# Walking a helical minibinder across a YHS domain

The target is a YHS domain-containing protein from Rhodocyclales, a short chain with many lysines and arginines and a scattering of greasy side chains.

Target sequence: MALHTCPVCGGRHEVHPVLDRLAYGQQLTCSPRCKTVFPGLVRARVLAEIAKGVQDGDSRKARGKTC

The binder is a 94-residue minibinder built mainly from four helices, with loops at both ends.

Starting design: SWENLPPEEARRKARRLLRFIRPFVKKNPRLRKLVDRIERLLKKGKPKVAVGFAEFLMSIMGLRGVKDPDQEIKVPEDQLDQMEDVLDANLAQS

Co-folded model of the target and the binder:
Amino acid sequence: MALHTCPVCGGRHEVHPVLDRLAYGQQLTCSPRCKTVFPGLVRARVLAEIAKGVQDGDSRKARGKTC
Amino acid sequence: SWENLPPEEARRKARRLLRFIRPFVKKNPRLRKLVDRIERLLKKGKPKVAVGFAEFLMSIMGLRGVKDPDQEIKVPEDQLDQMEDVLDANLAQS
Repeated sequence: MALHTCPVCGGRHEVHPVLDRLAYGQQLTCSPRCKTVFPGLVRARVLAEIAKGVQDGDSRKARGKTC
Repeated sequence: SWENLPPEEARRKARRLLRFIRPFVKKNPRLRKLVDRIERLLKKGKPKVAVGFAEFLMSIMGLRGVKDPDQEIKVPEDQLDQMEDVLDANLAQS
């Protein structure tokens, strides 16, 4: 089992190893209540896109990239 | 391991696994919807993760070596809840 920290309450909880790998670094909520209060998986995806866009969109890599 | 499969092999494997699983979920709307969502991952060009979800579902359904769709299937609901969360997150990514 993999150990996750709930992004809502901070509680540690176990997640099946296969699901942990499929979550791709995201931390799962520990319960349906926390899931409802914090749309954490959607928010985490949005925040990751914003962080990617800031780093990649501003980067000179887009200017000189050939592939 | 599903993470190391070339995309074309992953697509073929995912389709084969889902075809194998589908008879066992006909009478369970929750499981059938999960299979449908895994097929959506294939449509979005994510065959590797589709294989991962299909293998996980097969494992928790106890289908390794099973060929009789009338066999009773017991599935831990807490693992289904977690699977749905992770699956929805993967579907939300473009």

How this design sat on the target was unclear: modelling gave no placement trustworthy enough to say which residues touched. Every structure and every effect on binding described here was calculated, and none was measured in a laboratory. Each trial altered the working design, meaning the best one so far, and a change was kept only if predicted binding improved.

## Trial 1: E3Q

Glu3 lies in the binder's opening loop. The substitution swapped its negative charge for a neutral amide of similar size. No contact could be assigned to Glu3 beforehand.

E3Q seems, by prediction, to leave affinity intact, so the working design kept Glu3. Gln3 could not be placed reliably either, and the contacts offer no explanation.

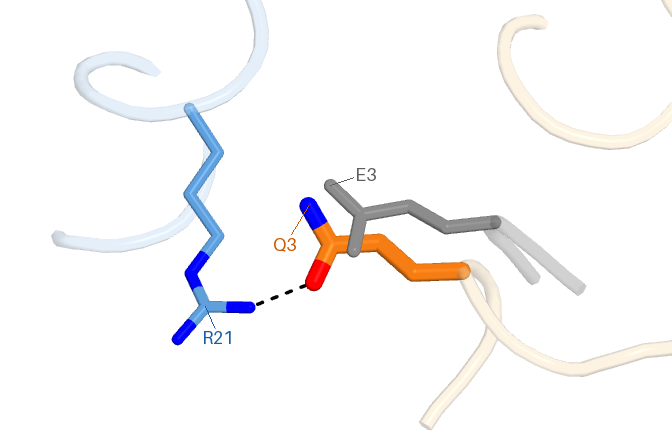
Close-up of E3Q, with the old side chain in gray, the new one in orange and the target's Arg21 in blue. Throughout, dashed lines are the polar contacts of just the one model drawn; the text goes by what most predictions agree on, which may be fewer bonds.

## Trial 2: E3R + F53D + D85F

Three binder positions changed together. Glu3 became a positive arginine, Phe53 in helix 3 became a negative aspartate, and Asp85 in helix 4 became a greasy phenylalanine. None had a dependable contact to lose.

Compared with the working design, the trio was predicted to reduce affinity for the target, and it was dropped. The new side chains had no settled position, so the loss cannot be assigned to any one of them.

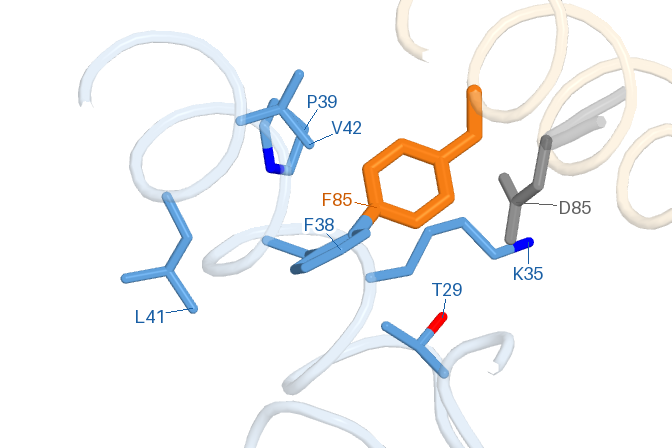
Close-up of D85F, with the target's Thr29, Lys35, Phe38, Pro39, Leu41 and Val42.

## Trial 3: W2P + F56A + A89G

This trial trimmed the binder at three places: Trp2 in the first loop became proline, Phe56 in helix 3 became alanine, and Ala89 in helix 4 became glycine. The partners of all three were unknown.

Predicted affinity for the target after the three substitutions was unchanged, and the working design stayed as it was. Losing two aromatic rings might be expected to matter, but without a reliable pose there is no telling whether those rings were in use.

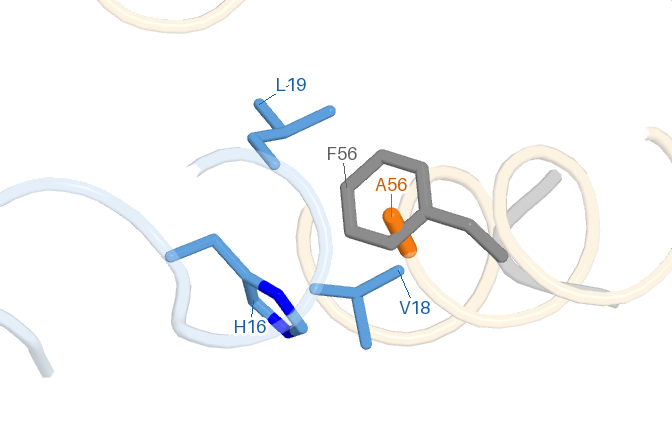
Close-up of F56A, with the target's His16, Val18 and Leu19.

## Trial 4: D85Y

Asp85, in helix 4, was replaced alone, its small negative side chain giving way to a large aromatic one with a hydroxyl. Its surroundings on the target were still undefined.

D85Y seems, by prediction, to leave affinity intact. It was not carried forward. Tyr85 had no dependable contacts, so the result says little about why.

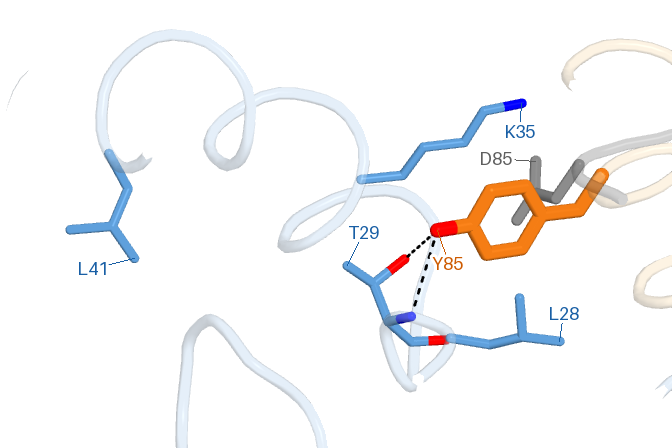
Close-up of D85Y, with the target's Leu28, Thr29, Lys35 and Leu41.

## Trial 5: Q93E

Gln93 sits in the loop after helix 4, near the binder's end. Here it became glutamate, which is similar in size but negatively charged. Gln93 had no assignable partner.

Compared with the working design, Q93E was predicted to preserve affinity for the target, and Gln93 was retained. A negative charge might have suited so basic a target, but no trustworthy contact appeared to test that idea.

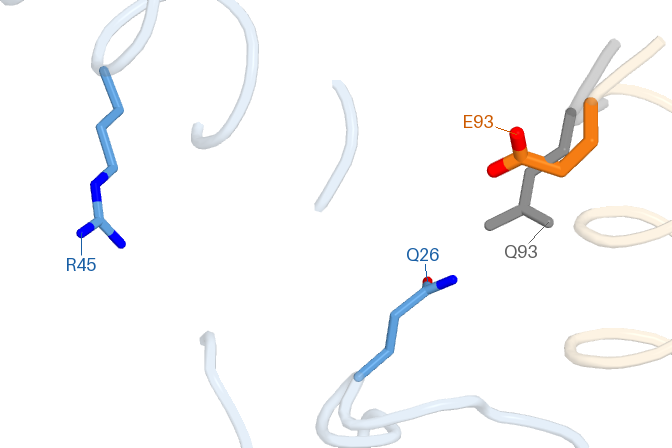
Close-up of Q93E, with the target's Gln26 and Arg45.

## Trial 6: G52H + F56L + V86E

Two substitutions fell in helix 3: Gly52 became the bulkier histidine, and Phe56 became leucine. The third put a charged glutamate in place of the greasy Val86 in helix 4. None of the original residues had a known contact.

Predicted affinity for the target after this combination was reduced, and all three were discarded. The new pose was no clearer than the old, and the blame cannot be divided among the three.

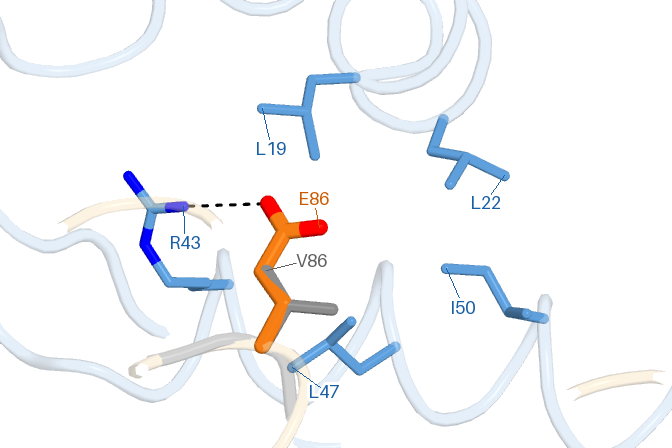
Close-up of V86E, with the old binder laid onto the new pose and the target's Leu19, Leu22, Arg43, Leu47 and Ile50.

## Trial 7: F53K + M83I + A92Y

Phe53 in helix 3 became a positively charged lysine. In helix 4, Met83 became the branched isoleucine and the small Ala92 became tyrosine. What the originals touched was still unresolved.

Together, the substitutions seem, by prediction, to diminish affinity, so the working design was left alone. A lysine facing a basic target is one possible culprit, but neither the pose nor the grouping allows a firm reading.

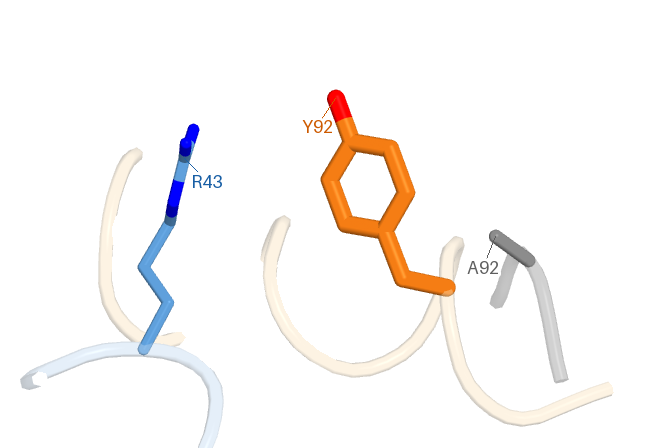
Close-up of A92Y, with the old binder laid onto the new pose and the target's Arg43.

## Trial 8: A92K

Ala92, near the end of helix 4, was changed alone, this time to a long, positively charged lysine. Ala92 had no identified partner.

Compared with the working design, A92K was predicted to preserve affinity for the target. Ala92 stayed. Lys92 gained no contact that could be trusted, and the result remains unexplained.

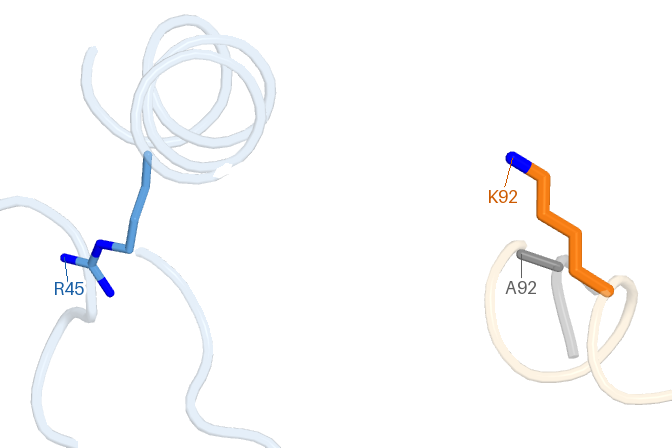
Close-up of A92K, with the target's Arg45.

## Trial 9: A89Y

Ala89, in helix 4, gave way to tyrosine, which adds a broad aromatic ring. Alanine offers only a methyl group, and no contact could be assigned to it.

Predicted affinity for the target after A89Y was improved, and Tyr89 joined the working design. The binder's position now became readable: Tyr89 lay against the target's Tyr24 and Gln26. The likely reason is the extra surface that the ring could bury.

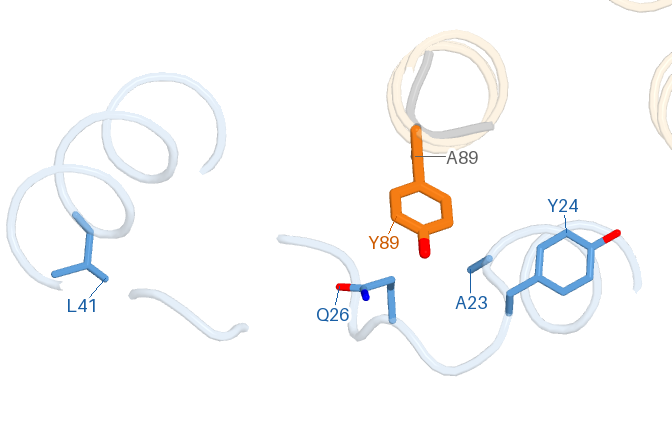
Close-up of A89Y, with the target's Ala23, Tyr24, Gln26 and Leu41.

## Trial 10: L17I + D85M + A92E

With a pose to read, the binder's Asp85 could be seen resting on the target's Lys35 and forming a salt bridge with it. The trial replaced it with the greasy methionine, alongside L17I in helix 1 and A92E in helix 4. Neither Leu17 nor Ala92 had a lasting contact with the target.

The combination seems, by prediction, to leave affinity intact, and it was not adopted. Met85 lost the salt bridge but touched Thr29 as well as Lys35, while Ile17 and Glu92 remained without steady contacts. Added greasy contact may have offset the lost charge pair.

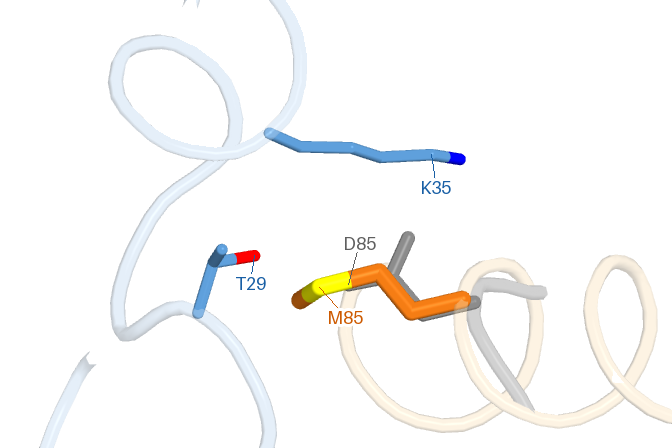
Close-up of D85M, with the target's Thr29 and Lys35.

## Trial 11: D85Q

Position 85 was changed again, now alone. The substitution exchanged Asp85, with its salt bridge to the target's Lys35, for a longer, uncharged glutamine.

Compared with the working design, D85Q was predicted to enhance affinity for the target, and Gln85 was carried forward. It touched Leu28 and Lys35 and hydrogen-bonded to both the side chain and the backbone of Thr29. These new polar links probably outweighed the salt bridge, even though the binder's Val49 lost its contact with Tyr24.

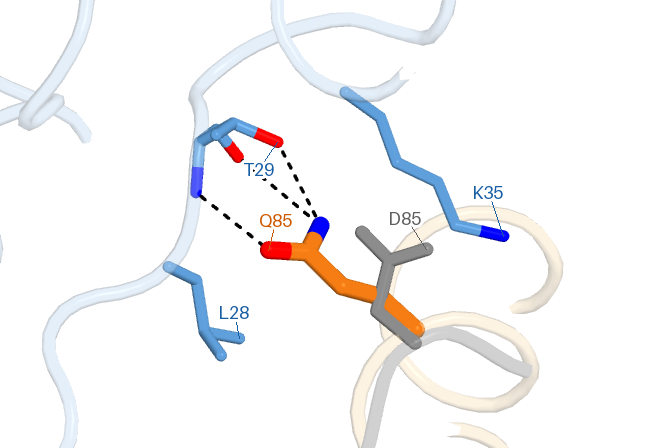
Close-up of D85Q, with the target's Leu28, Thr29 and Lys35.

## Trial 12: R19D + V49P + Y89I

Arg19 in helix 1, which had no steady contact, became aspartate. Val49 in helix 3, resting on the target's Leu22, became proline. Tyr89, by now touching only Gln26, became isoleucine.

Predicted affinity for the target after the three substitutions was improved, and all three entered the working design. Ile89 reached Ala23 and Gln26, while Pro49 made only slight contact with Leu22 and Tyr24. Elsewhere, the binder's Phe53 met Leu19, Asn90 hydrogen-bonded to Tyr24 and Gln93 touched Tyr24, while Phe56 left Val18. The gain may reflect this wider resettling, but no single substitution can claim it.

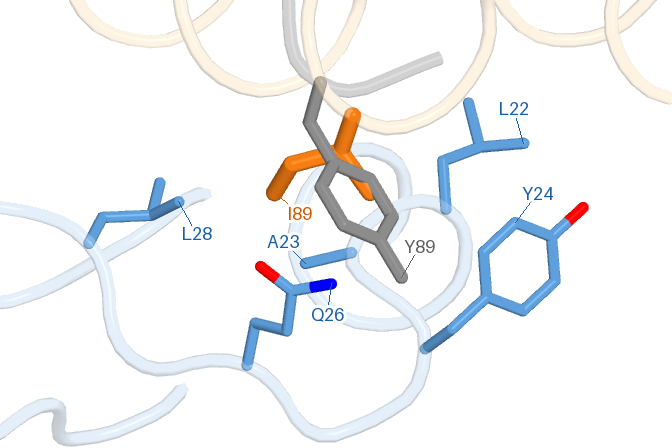
Close-up of Y89I, with the target's Leu22, Ala23, Tyr24, Gln26 and Leu28.

## Trial 13: Q85R

Gln85 still held its hydrogen bonds to the target's Thr29 and its contacts with Leu28 and Lys35. The substitution put a longer, positively charged arginine there.

Q85R seems, by prediction, to diminish affinity greatly, and Gln85 was kept. Arg85 still bonded to the Thr29 backbone and touched Thr29, Ser31 and Lys35, but contacts by the binder's Gln82 and Ile89 were lost. Placing a positive charge beside Lys35 is the likeliest fault.

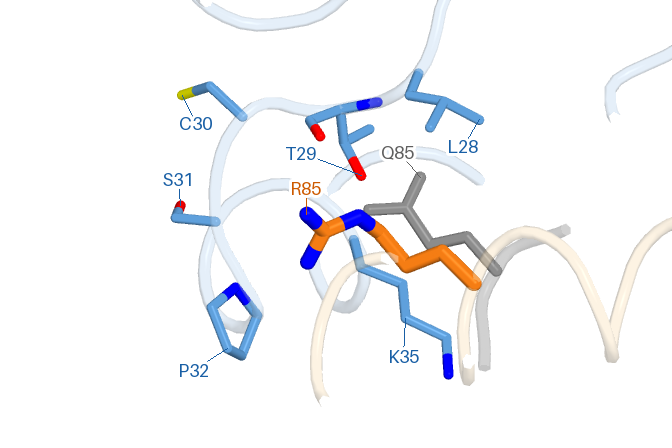
Close-up of Q85R, with the target's Leu28, Thr29, Cys30, Ser31, Pro32 and Lys35.

## Trial 14: K33R

Lys33, in helix 2, became arginine, another positively charged residue. Lys33 had no steady contact with the target.

Compared with the working design, K33R was predicted to preserve affinity for the target, and Lys33 remained. Arg33 made no steady contact either, which fits a like-for-like change away from the interface.

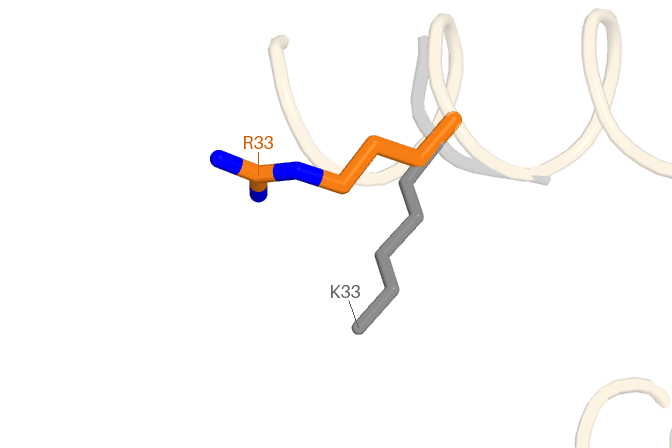
Close-up of K33R, with no target residue near enough to be drawn.

## Trial 15: F56L + D81W + Q85N

In helix 3, Phe56, which touched the target's His16 and Leu19, became the smaller leucine. In helix 4, Asp81, which only grazed Pro32, became tryptophan, and Gln85 became the shorter asparagine.

Predicted affinity for the target after this combination was improved, and all three were carried forward. Trp81 covered Thr29, Cys30, Ser31, Pro32 and Lys35, and Leu56 added Val18 to its partners. Asn85 gave up Thr29 but hydrogen-bonded to Lys35, while the binder's Gln82 now bonded to the Thr29 backbone. Trp81's large new contact area is a plausible contributor, though the trial did not isolate it.

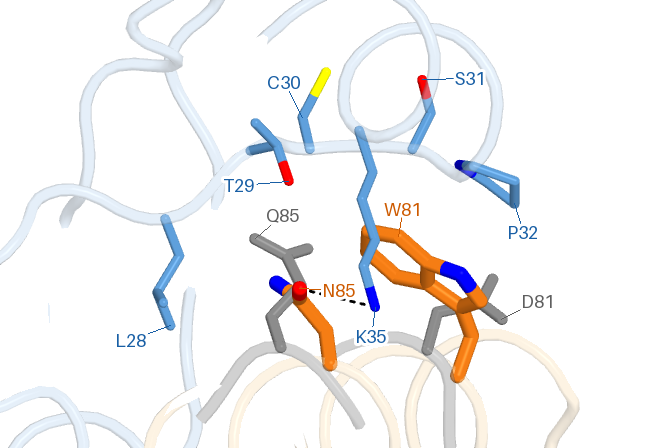
Close-up of Q85N and D81W, with the target's Leu28, Thr29, Cys30, Ser31, Pro32 and Lys35.

## Trial 16: N85G

Asn85 now hydrogen-bonded to the target's Lys35 and rested against it. Glycine removed the side chain altogether.

N85G seems, by prediction, to diminish affinity greatly, so Asn85 stayed. Gly85 made only glancing contact with Lys35, and two neighbors suffered: Phe53 lost Leu19 and Trp81 lost Thr29. The missing amide is the simplest explanation, perhaps along with the flexibility glycine brings to a helix.

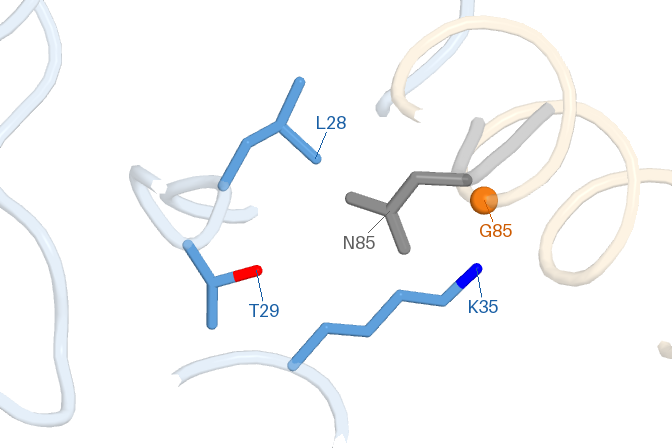
Close-up of N85G, with the target's Leu28, Thr29 and Lys35.

## Trial 17: V86I

Val86, in helix 4, sat among the target's Leu19, Leu22 and Leu28. Isoleucine is equally greasy but one carbon larger.

Compared with the working design, V86I was predicted to reduce affinity for the target by a large margin, and Val86 was retained. Ile86 touched the same three leucines, but the binder's Pro49, Phe53 and Gln82 each lost a contact with Leu19 or Leu22. The extra bulk may have been too much for a tightly filled spot.

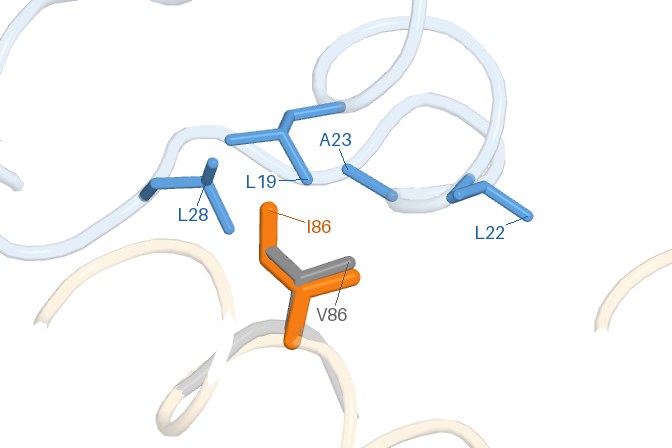
Close-up of V86I, with the target's Leu19, Leu22, Ala23 and Leu28.

## Trial 18: E3L

Glu3, in the first loop, now had a visible partner, forming a salt bridge with the target's Arg21. Leucine took away the charge and left a greasy side chain.

Predicted affinity for the target after E3L was unchanged, and Glu3 was kept. Leu3 still rested against Arg21, so the salt bridge itself may have added little.

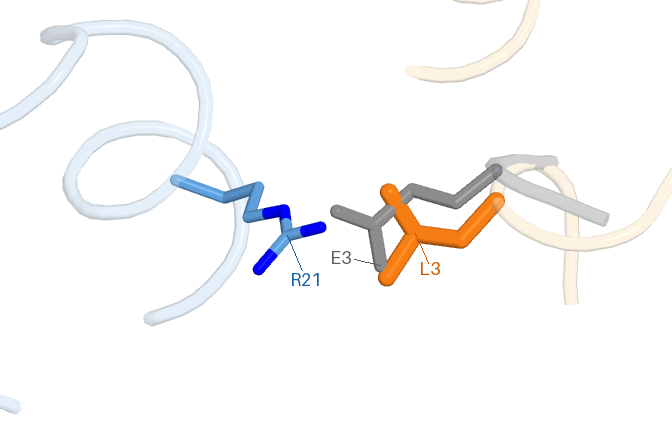
Close-up of E3L, with the target's Arg21.

## Trial 19: E3N

The same Glu3, with its salt bridge to Arg21, was replaced by asparagine, which is shorter and uncharged.

E3N seems, by prediction, to leave affinity intact, and the working design did not change. Asn3 made only faint contact with Arg21, again suggesting that this loop position carries little of the binding.

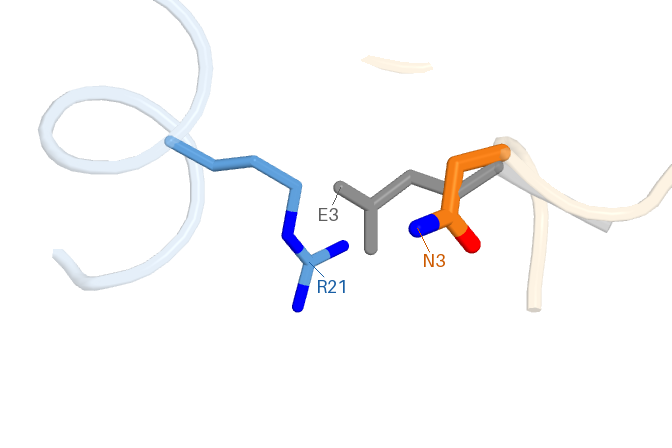
Close-up of E3N, with the target's Arg21.

## The best design

The best design overall was the one that emerged from trial 15. It differs from the start by R19D, V49P, F56L, D81W, D85N and A89I, and its predicted affinity is far better. Its modelled interface is also confident, where the starting one was not.

Final design: SWENLPPEEARRKARRLLDFIRPFVKKNPRLRKLVDRIERLLKKGKPKPAVGFAELLMSIMGLRGVKDPDQEIKVPEDQLWQMENVLDINLAQS

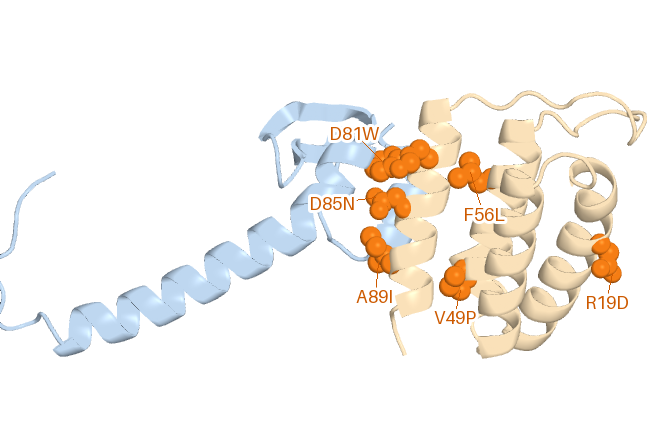
The whole final complex, with the target in pale blue, the binder in pale orange and the side chains that differ from the start as orange spheres.

## What this target wants from a binder

The predictions favor a binder that lays helices 3 and 4 over the target's greasy patch, chiefly Val18, Leu19, Leu22 and Leu28, and reaches the neighboring stretch from Thr29 to Lys35. In the final model, the binder's Phe53, Leu56, Met83 and Val86 cover the greasy part, helped by Trp2 from the first loop. These positions appear to want greasy side chains that fit. At 86, even one extra carbon was predicted to be costly. Charged residues at 53 and 86 appeared only in combinations that fared worse, so the case against them is suggestive rather than proven.

Position 85 gave the clearest lesson. A side chain with an amide, glutamine or asparagine, suits the surroundings of Thr29 and Lys35, although asparagine arrived with other substitutions. Arginine and glycine there were each predicted to be strongly harmful, so a positive charge or an empty space is best avoided.

A broad tryptophan at 81 looks promising beside Pro32 and Lys35, though it was never tested alone. At 89, tyrosine improved on alanine by itself, and isoleucine later served within a successful group, so some bulk seems welcome near Gln26. Position 3 tolerated glutamine, leucine and asparagine, which makes its salt bridge to Arg21 look dispensable.

The broader lesson is that a visible contact is not always a valuable one. Judge a substitution by its fit, its charge and what it does to its neighbors.